# Reading a minibinder interface, change by change

Our target was an antitoxin of the RelE/RelB toxin-antitoxin system from Bhargavaea, possibly a single domain of it: MGIEVMETIYQKIADRIQRMIPEKWSSVYLYAEKWAGYDTVYFYYYPENDNKALLHYEITEQFQVDSTEFEHLEDELRDTIMLLYEKQMRLEAELWTGMTFILKSTGEFRIEYGYQDLSLLGPVEKRRLWKEKHSIN

Our starting point was this 75-residue minibinder: MTEKLSKEAATALLATIALDAAAAAKDGGTLTIDYRRDKNGNLKITITLDGDDDDFEIEVTFDDDDATVTFKKKK

Structure prediction before any mutation:
């Protein structure tokens, strides 16, 4: 599977993220984790001209958004990330356990894949360490 | 090292490097892929391996007709 197909998947991830955010923003940090019996996806974003990030779960608390459409977008985002994982598995690539997707409002993005065993840390500790790594407020 | 390739060849190279880098990163490294635009609007894709024993960076800049590939190996 060529890089053109993978770029299409990355663009779908970016599209779902931007459709979930109901205000102008400068950057997004998405975390995905996948291993046996476990997966999770969440993101923080920085509102434009703001140094404090908002966790995507808080969007429905702070804004009047269609909750059905928001949940649909959440499901599509998760499905797209799992599609990425499945395509990499079919190519017999080494399978990541953690992924970070960093998106700028310019459309530029960065993907970081990690391959370490994550099953030994609790989700609160993993989020704290990940936020520290990326300097997320 | 810098080389010019067709866009198709550069795309295939990036796919191959990403697979090789993932295999190398398994033992504790990080594979990073950046998609950026340079000042001329040309797409720039960078694959970086930050591993314990092997570090490299490959950068591909796509212009109108072909691609420029730069490879750096630290070890």
């Amino acid at each position: 599977m060529g890089i053109e197909v993978m770029e299409t998947i990355y663009q779908k991830i970016a599209d779902r993220i931007q459709r979930m955010i109901p205000e102008k923003w400068s950057s997004v940090y998405l975390y995905a984790e996948k291993w046996a019996g476990y997966d999770t996806v969440y993101f923080y974003y920085y509102p434009e001209n703001d140094n404090k990030a908002l966790l995507h779960y808080e969007i429905t608390e702070q804004f009047q958004v269609d909750s059905t459409e928001f949940e649909h977008l959440e499901d599509e985002l998760r499905d797209t990330i799992m599609l990425l994982y499945e395509k990499q598995m079919r190519l017999e690539a080494e399978l990541w356990t953690g992924m970070t997707f960093i998106l700028k409002s310019t459309g530029e993005f960065r993907i970081e894949y990690g391959y370490q065993d994550l099953s030994l840390l609790g989700p609160v500790e993993k989020r704290r360490l990940w936020k520290e790594k990326h300097s997320i407020n | 090292m810098t080389e010019k390739l067709s866009k198709e060849a550069a795309t295939a190279l990036l796919a191959t490097i990403a697979l090789d880098a993932a295999a190398a990163a398994k033992d504790g490294g990080t594979l990073t892929i950046d998609y950026r635009r340079d000042k001329n609007g040309n797409l720039k894709i960078t694959i970086t391996l930050d591993g314990d024993d092997d570090d490299f960076e490959i950068e591909v800049t796509f212009d109108d007709d072909d691609a420029t590939v730069t490879f750096k190996k630290k070890k």

In the starting model, the site had two parts. The binder's second strand paired with the target strand running from Glu108 to Tyr113, with backbone hydrogen bonds from binder Leu31, Ile33 and Tyr35 to target Tyr113, Ile111 and Phe109. Binder Asp34 added a salt bridge to target Arg110, and binder Tyr35 reached Glu7 and Tyr10 on a target helix. Alongside, the binder's first helix lay across target Ile3 and the loop residues Ala93, Glu94 and Tyr115.

All structures and binding effects here came from computation, not measurement. Each variant was built on the best design so far, which we will call the reference, and compared with it.

## 1. A22F

We began with A22F, and predicted binding worsened. Ala22, on the binder's first helix, had rested against target Tyr115. With phenylalanine there, the complex could not be modelled reliably. A space that suited a methyl group may have been too tight for a ring.

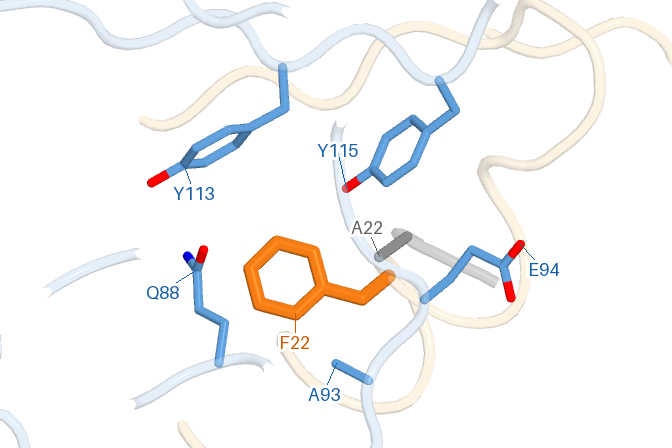
A22F near target Gln88, Ala93, Glu94, Tyr113 and Tyr115, with the old side chain gray, the new one orange and target residues blue. Each close-up shows one of several predicted models, with close polar atoms joined by dashes; the text goes by what most predictions agree on, which may be fewer bonds.

## 2. G29F

The G29F variant's predicted grip was looser than the reference's. Gly29, early in the binder's second strand, had only grazed target Tyr113 and Tyr115, and the variant found no dependable placement. The contacts explained little, although glycine permits backbone shapes that phenylalanine resists.

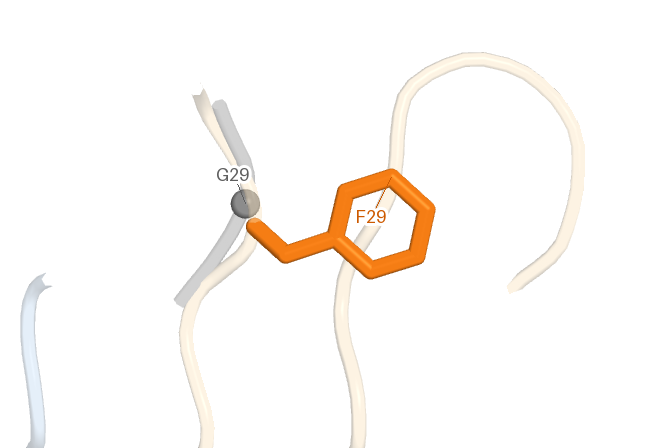
G29F, with no target residue close enough to be drawn.

## 3. I33K

In the model, the I33K variant engaged the target less strongly than the reference did. Binder Ile33 had sat mid-strand, its backbone hydrogen-bonded to target Ile111. Lysine left the binding geometry uncertain. Isoleucine is hydrophobic and favors strands, so a flexible, charged replacement may have unsettled the pairing.

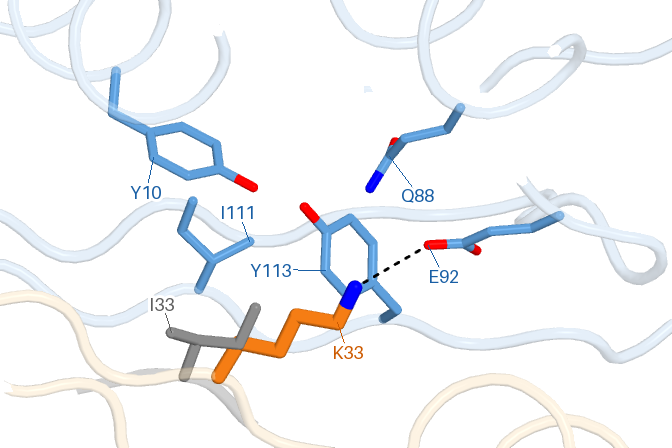
I33K among target Tyr10, Gln88, Glu92, Ile111 and Tyr113.

## 4. T32D

T32D was expected to lower affinity. Thr32, on the same binder strand, had lain against target Arg110 and Glu112; with aspartate, no convincing complex emerged. An acid might have paired with the arginine, but it would also have faced the glutamate, and aspartate is a poor strand former. We therefore still held the starting design.

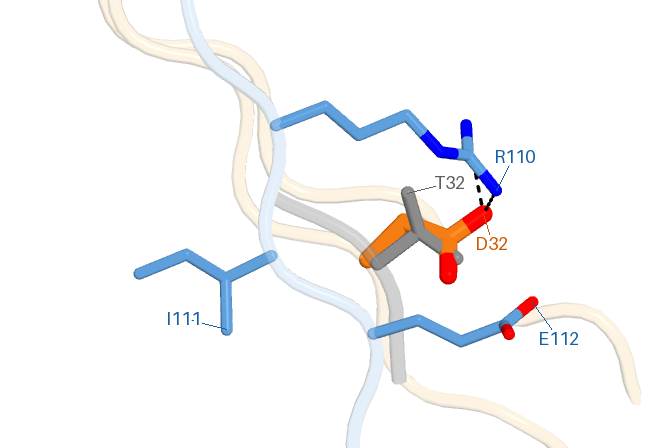
T32D opposite target Arg110, Ile111 and Glu112.

## 5. T11R

T11R, applied to the first helix, yielded a far tighter binder in the prediction. Binder Thr11 had touched only target Ile3. Arginine kept that contact, extended to target Glu4 and formed a salt bridge with target Glu7. A long, positive side chain plausibly complemented this acidic face of the target helix. This variant became the reference.

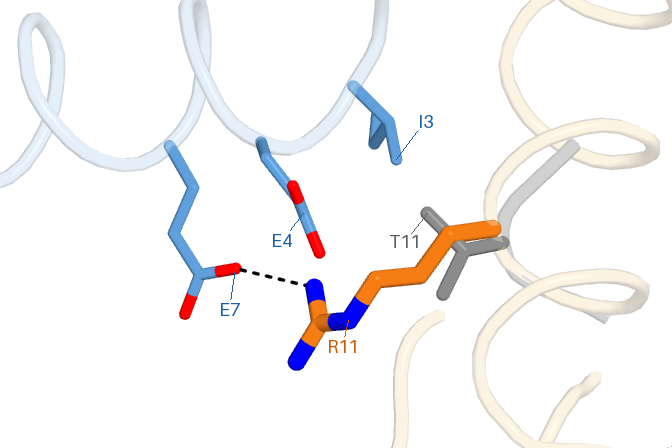
T11R beside target Ile3, Glu4 and Glu7.

## 6. I33W

I33W was expected to weaken the complex. Tryptophan preserved the backbone hydrogen bond to target Ile111 and added contacts with target Ile3 and Tyr113, but binder Tyr35 lost its packing against target Ile111. The large ring may have disturbed the neighboring fit. Like lysine, it lacked isoleucine's compact, branched shape, and we kept Ile33.

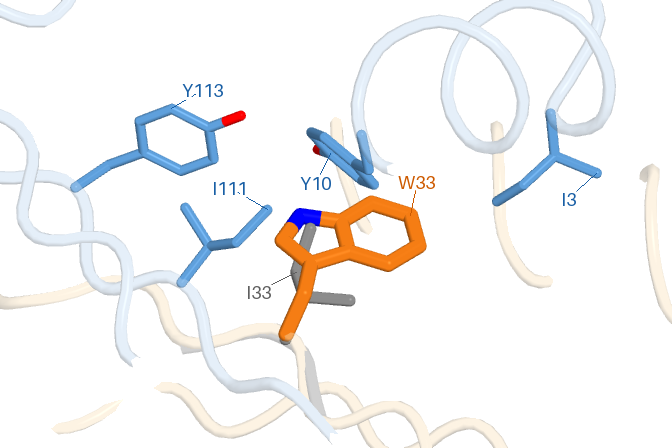
I33W among target Ile3, Tyr10, Ile111 and Tyr113.

## 7. A18Y

Next came A18Y, and computed binding improved. Ala18, in the binder's first helix, had made no lasting contact with the target. Tyrosine reached target Met6, Gln88 and Ala93 and hydrogen-bonded to Gln88, while binder Leu19 gained contact with target Leu91. The ring apparently filled vacant space, with a polar partner available at its edge. We carried Tyr18 forward.

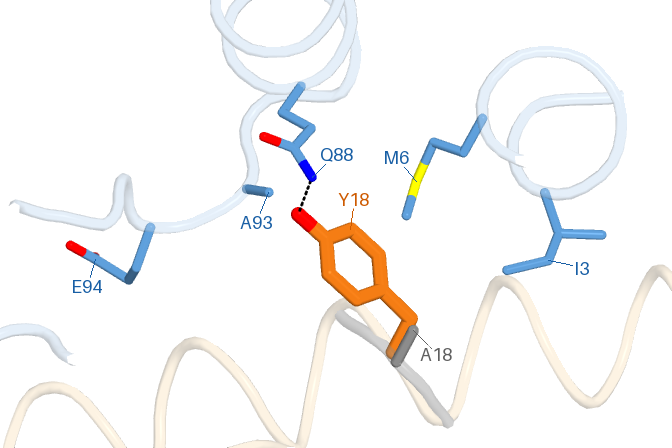
A18Y near target Ile3, Met6, Gln88, Ala93 and Glu94.

## 8. Y18L

The Y18L variant's modelled hold on the target was looser than before. Leucine retained target Met6 but gave up Ala93 and Gln88, hydrogen bond included. Binder Leu19 let go of target Leu91, and binder Tyr35 traded packing on target Ile111 for a hydrogen bond to target Glu7. Hydrophobicity alone seemed unable to replace tyrosine's reach and hydroxyl group, so Tyr18 stayed.

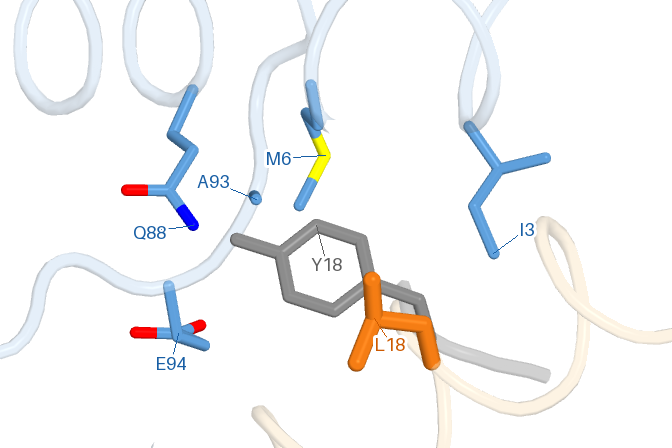
Y18L near target Ile3, Met6, Gln88, Ala93 and Glu94.

## 9. A22H and A23N

The variant combining A22H and A23N was predicted to engage the target far less strongly than the reference did. In the binder's helix, His22 hydrogen-bonded to target Gln88 and Tyr115 and pressed against Ala93 and Tyr113. Binder Asn23 bonded to the backbone of target Glu94, a residue that alanine had scarcely reached.

Meanwhile, binder Tyr18 lost target Ala93, and binder Tyr35 lost target Ile111. Crowding at position 22 would fit the phenylalanine result, but we could not separate the two changes. Neither was kept.

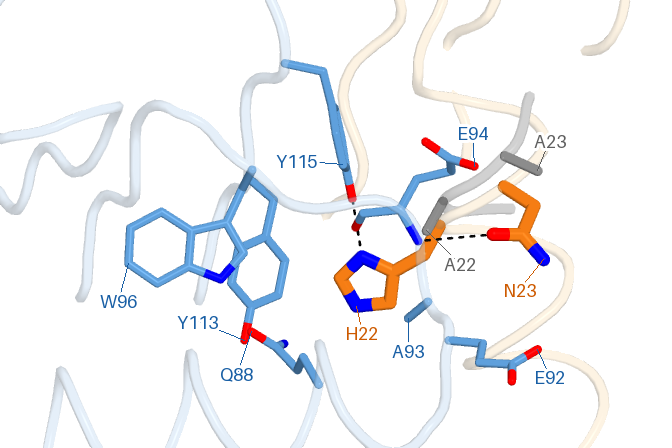
A22H and A23N near target Gln88, Ala93, Glu94, Tyr113 and Tyr115.

## 10. A21G and R36T

Together, A21G and R36T were expected to raise affinity. Position 21, in the binder's helix, had no persistent target contact as either alanine or glycine. On the binder's strand, Thr36 lay against target Glu108 as arginine had, and Leu31 lost its packing on target Tyr113. These contacts did not explain the gain, and neither change could be credited alone. Both entered the reference.

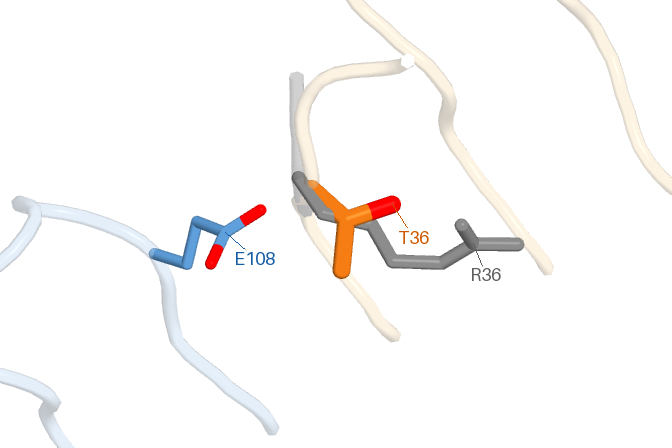
R36T beside target Glu108.

## 11. Y18R

Y18R yielded a much looser binder in the model. Where tyrosine had packed against target Met6, Gln88 and Ala93, arginine merely brushed Ile3, Met6 and Tyr10, and the hydrogen bond to Gln88 vanished. Binder Lys26 also lost target Tyr115. Arginine had length, but this partly nonpolar patch probably suited a ring better than a charge. We retained tyrosine.

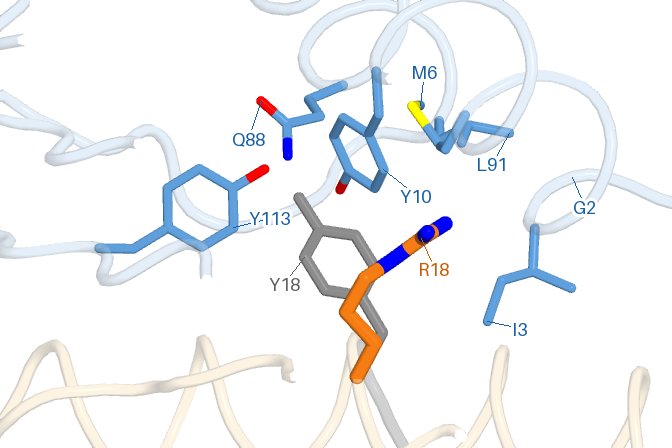
Y18R near target Ile3, Met6, Tyr10, Gln88 and Leu91.

## 12. R11K

R11K was expected to leave the complex about as strong as before. In the current reference, binder Arg11 formed salt bridges with both Glu4 and Glu7 of the target. Lysine kept the Glu4 bridge and the packing on Ile3 and Glu4, while binder Leu14 gained contact with target Ile3. Either long, positive side chain seemed to serve, and arginine remained.

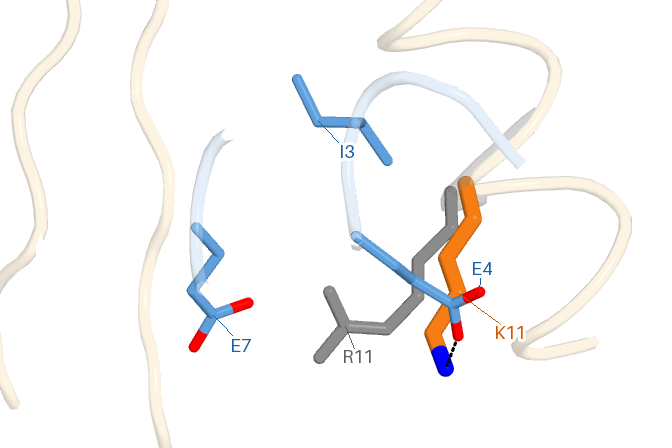
R11K beside target Ile3, Glu4 and Glu7.

## 13. A25M

With A25M, predicted binding held about level. Methionine, on the binder's helix, leaned on target Tyr115 just as alanine had. Binder Gly29 gained a backbone hydrogen bond to that tyrosine, while binder Lys26 lost its packing there. The position evidently had room for a longer side chain but offered no clear reward, so Ala25 stayed.

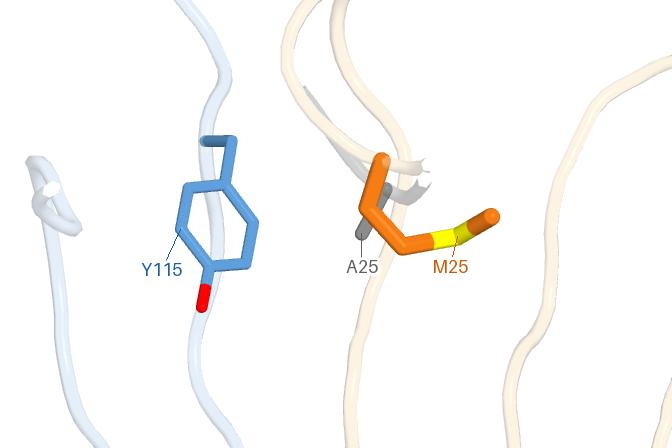
A25M against target Tyr115.

## 14. A15L

The A15L variant's computed grip was tighter than before. Ala15, on the binder's helix, had hardly reached target Ile3, whereas leucine settled against target Met1 and Gly2. Binder Arg11 gained a backbone hydrogen bond to target Ile3, binder Leu14 packed on that same residue, and binder Tyr18 reached target Tyr113. The added nonpolar bulk may have steadied the start of the target chain. Leu15 joined the reference.

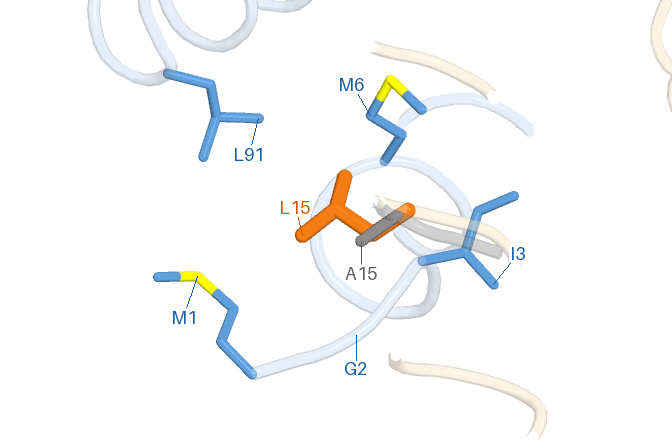
A15L near target Met1, Gly2, Ile3, Met6 and Leu91.

## 15. A22E

The A22E variant was modelled as engaging the target much more weakly than the reference did. Glutamate kept alanine's contact with target Tyr115 but also met target Glu92 and Glu94, its negative charge close to that of Glu92. Binder Tyr18 lost its packing on target Gln88 and Ala93. Repulsion probably compounded a problem of size, since every variant with a larger residue here had fared worse. We kept alanine.

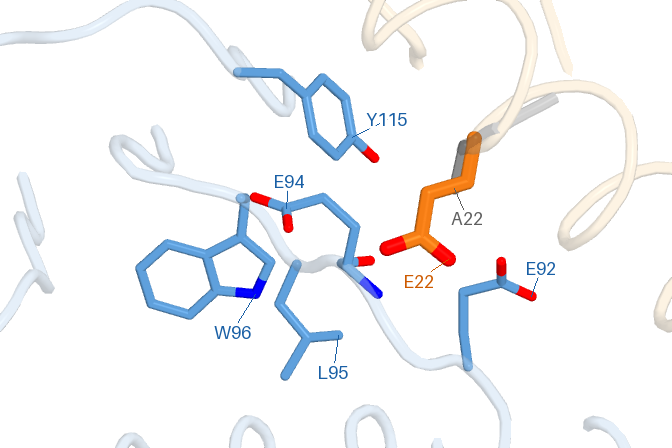
A22E near target Glu92, Glu94, Leu95, Trp96 and Tyr115.

## 16. T32V

T32V was expected to leave affinity essentially intact. Valine lay against target Arg110 and Glu112, as threonine had. Both are uncharged and branch close to the backbone, a shape that strands favor. Read alongside T32D, this suggested that shape or neutrality mattered more than the hydroxyl group. Binder Thr32 remained.

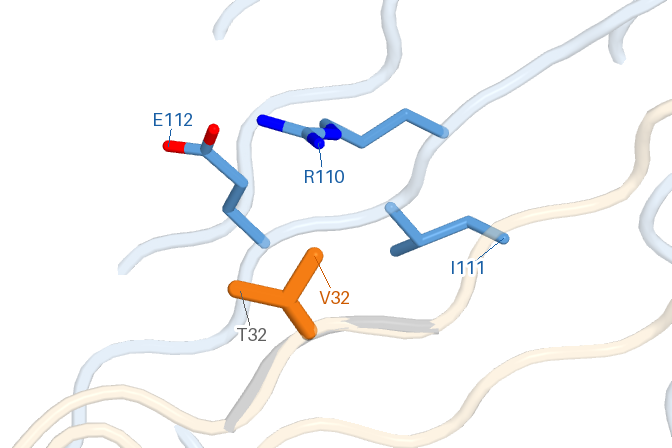
T32V opposite target Arg110, Ile111 and Glu112.

## 17. T30E

T30E, applied to the second strand, yielded a binder predicted to be roughly equivalent to the reference. Binder Thr30 had only skimmed target Glu112 and Tyr113. Glutamate formed a salt bridge with target Lys133 but also approached the negative charge of Glu112. Attraction and repulsion may have cancelled, and the change was not kept.

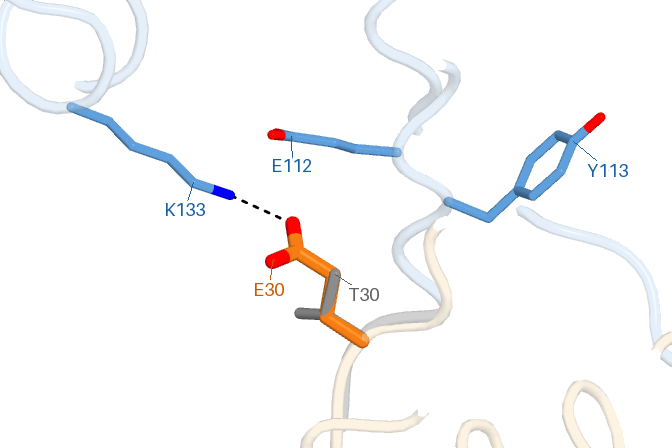
T30E near target Glu112, Tyr113 and Lys133.

## 18. K72E

K72E was expected to leave the strength of the complex largely unchanged. On the binder's fifth strand, neither lysine nor glutamate made sustained contact with the target, which presumably explained why reversing the charge mattered so little. The reference stood.

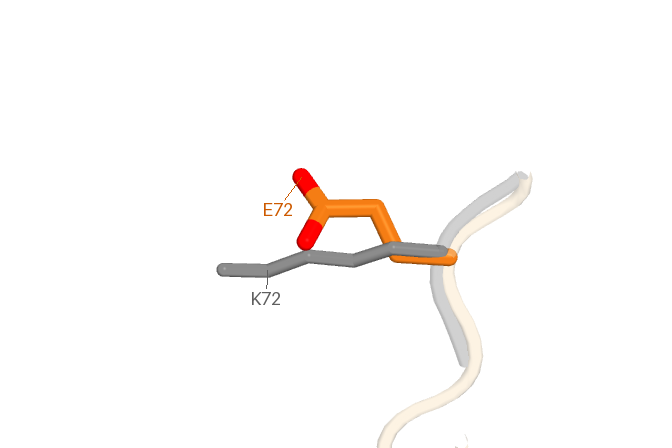
K72E, with no target residue near enough to be shown.

## What this target wanted

The best design was the reference established in variant 14, carrying T11R, L15 from A15L, A18Y, A21G and R36T. It was predicted to bind far better than the starting design, with a confidently modelled interface.

Its sequence was: MTEKLSKEAARALLLTIYLDGAAAAKDGGTLTIDYTRDKNGNLKITITLDGDDDDFEIEVTFDDDDATVTFKKKK

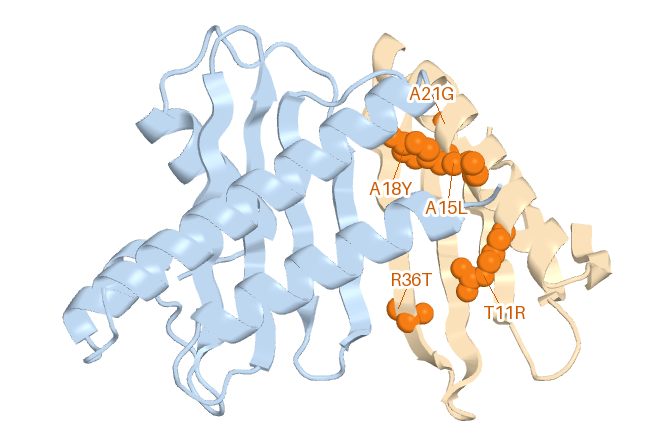
The final complex, with the target pale blue, the binder pale orange and the side chains that differ from the start as orange spheres.

The predictions favored a binder strand paired along target Glu108 to Tyr113, held by the backbones of binder Leu31, Ile33 and Tyr35, with a further backbone hydrogen bond from Arg37. On that strand they preferred isoleucine at 33 and an uncharged, branched residue at 32. Binder Asp34 kept its salt bridge to target Arg110, although neither it nor Tyr35 was ever varied.

On the binder's helix, they favored a long, positive side chain at 11 for target Glu4 and Glu7, leucine at 15 for target Met1 and Gly2, and tyrosine at 18 to span target Met6, Gln88 and Ala93. Position 22 did best as a small alanine against target Tyr115. Gly21 and Thr36 were supported only as a pair, while positions 25, 30 and 72 tolerated the changes tried.

They argued against bulk or negative charge at binder position 22, leucine or arginine at 18, phenylalanine at 29, aspartate at 32, and lysine or tryptophan at 33. Above all, the predictions favored filling vacant space with matching chemistry while leaving the neighboring contacts in place.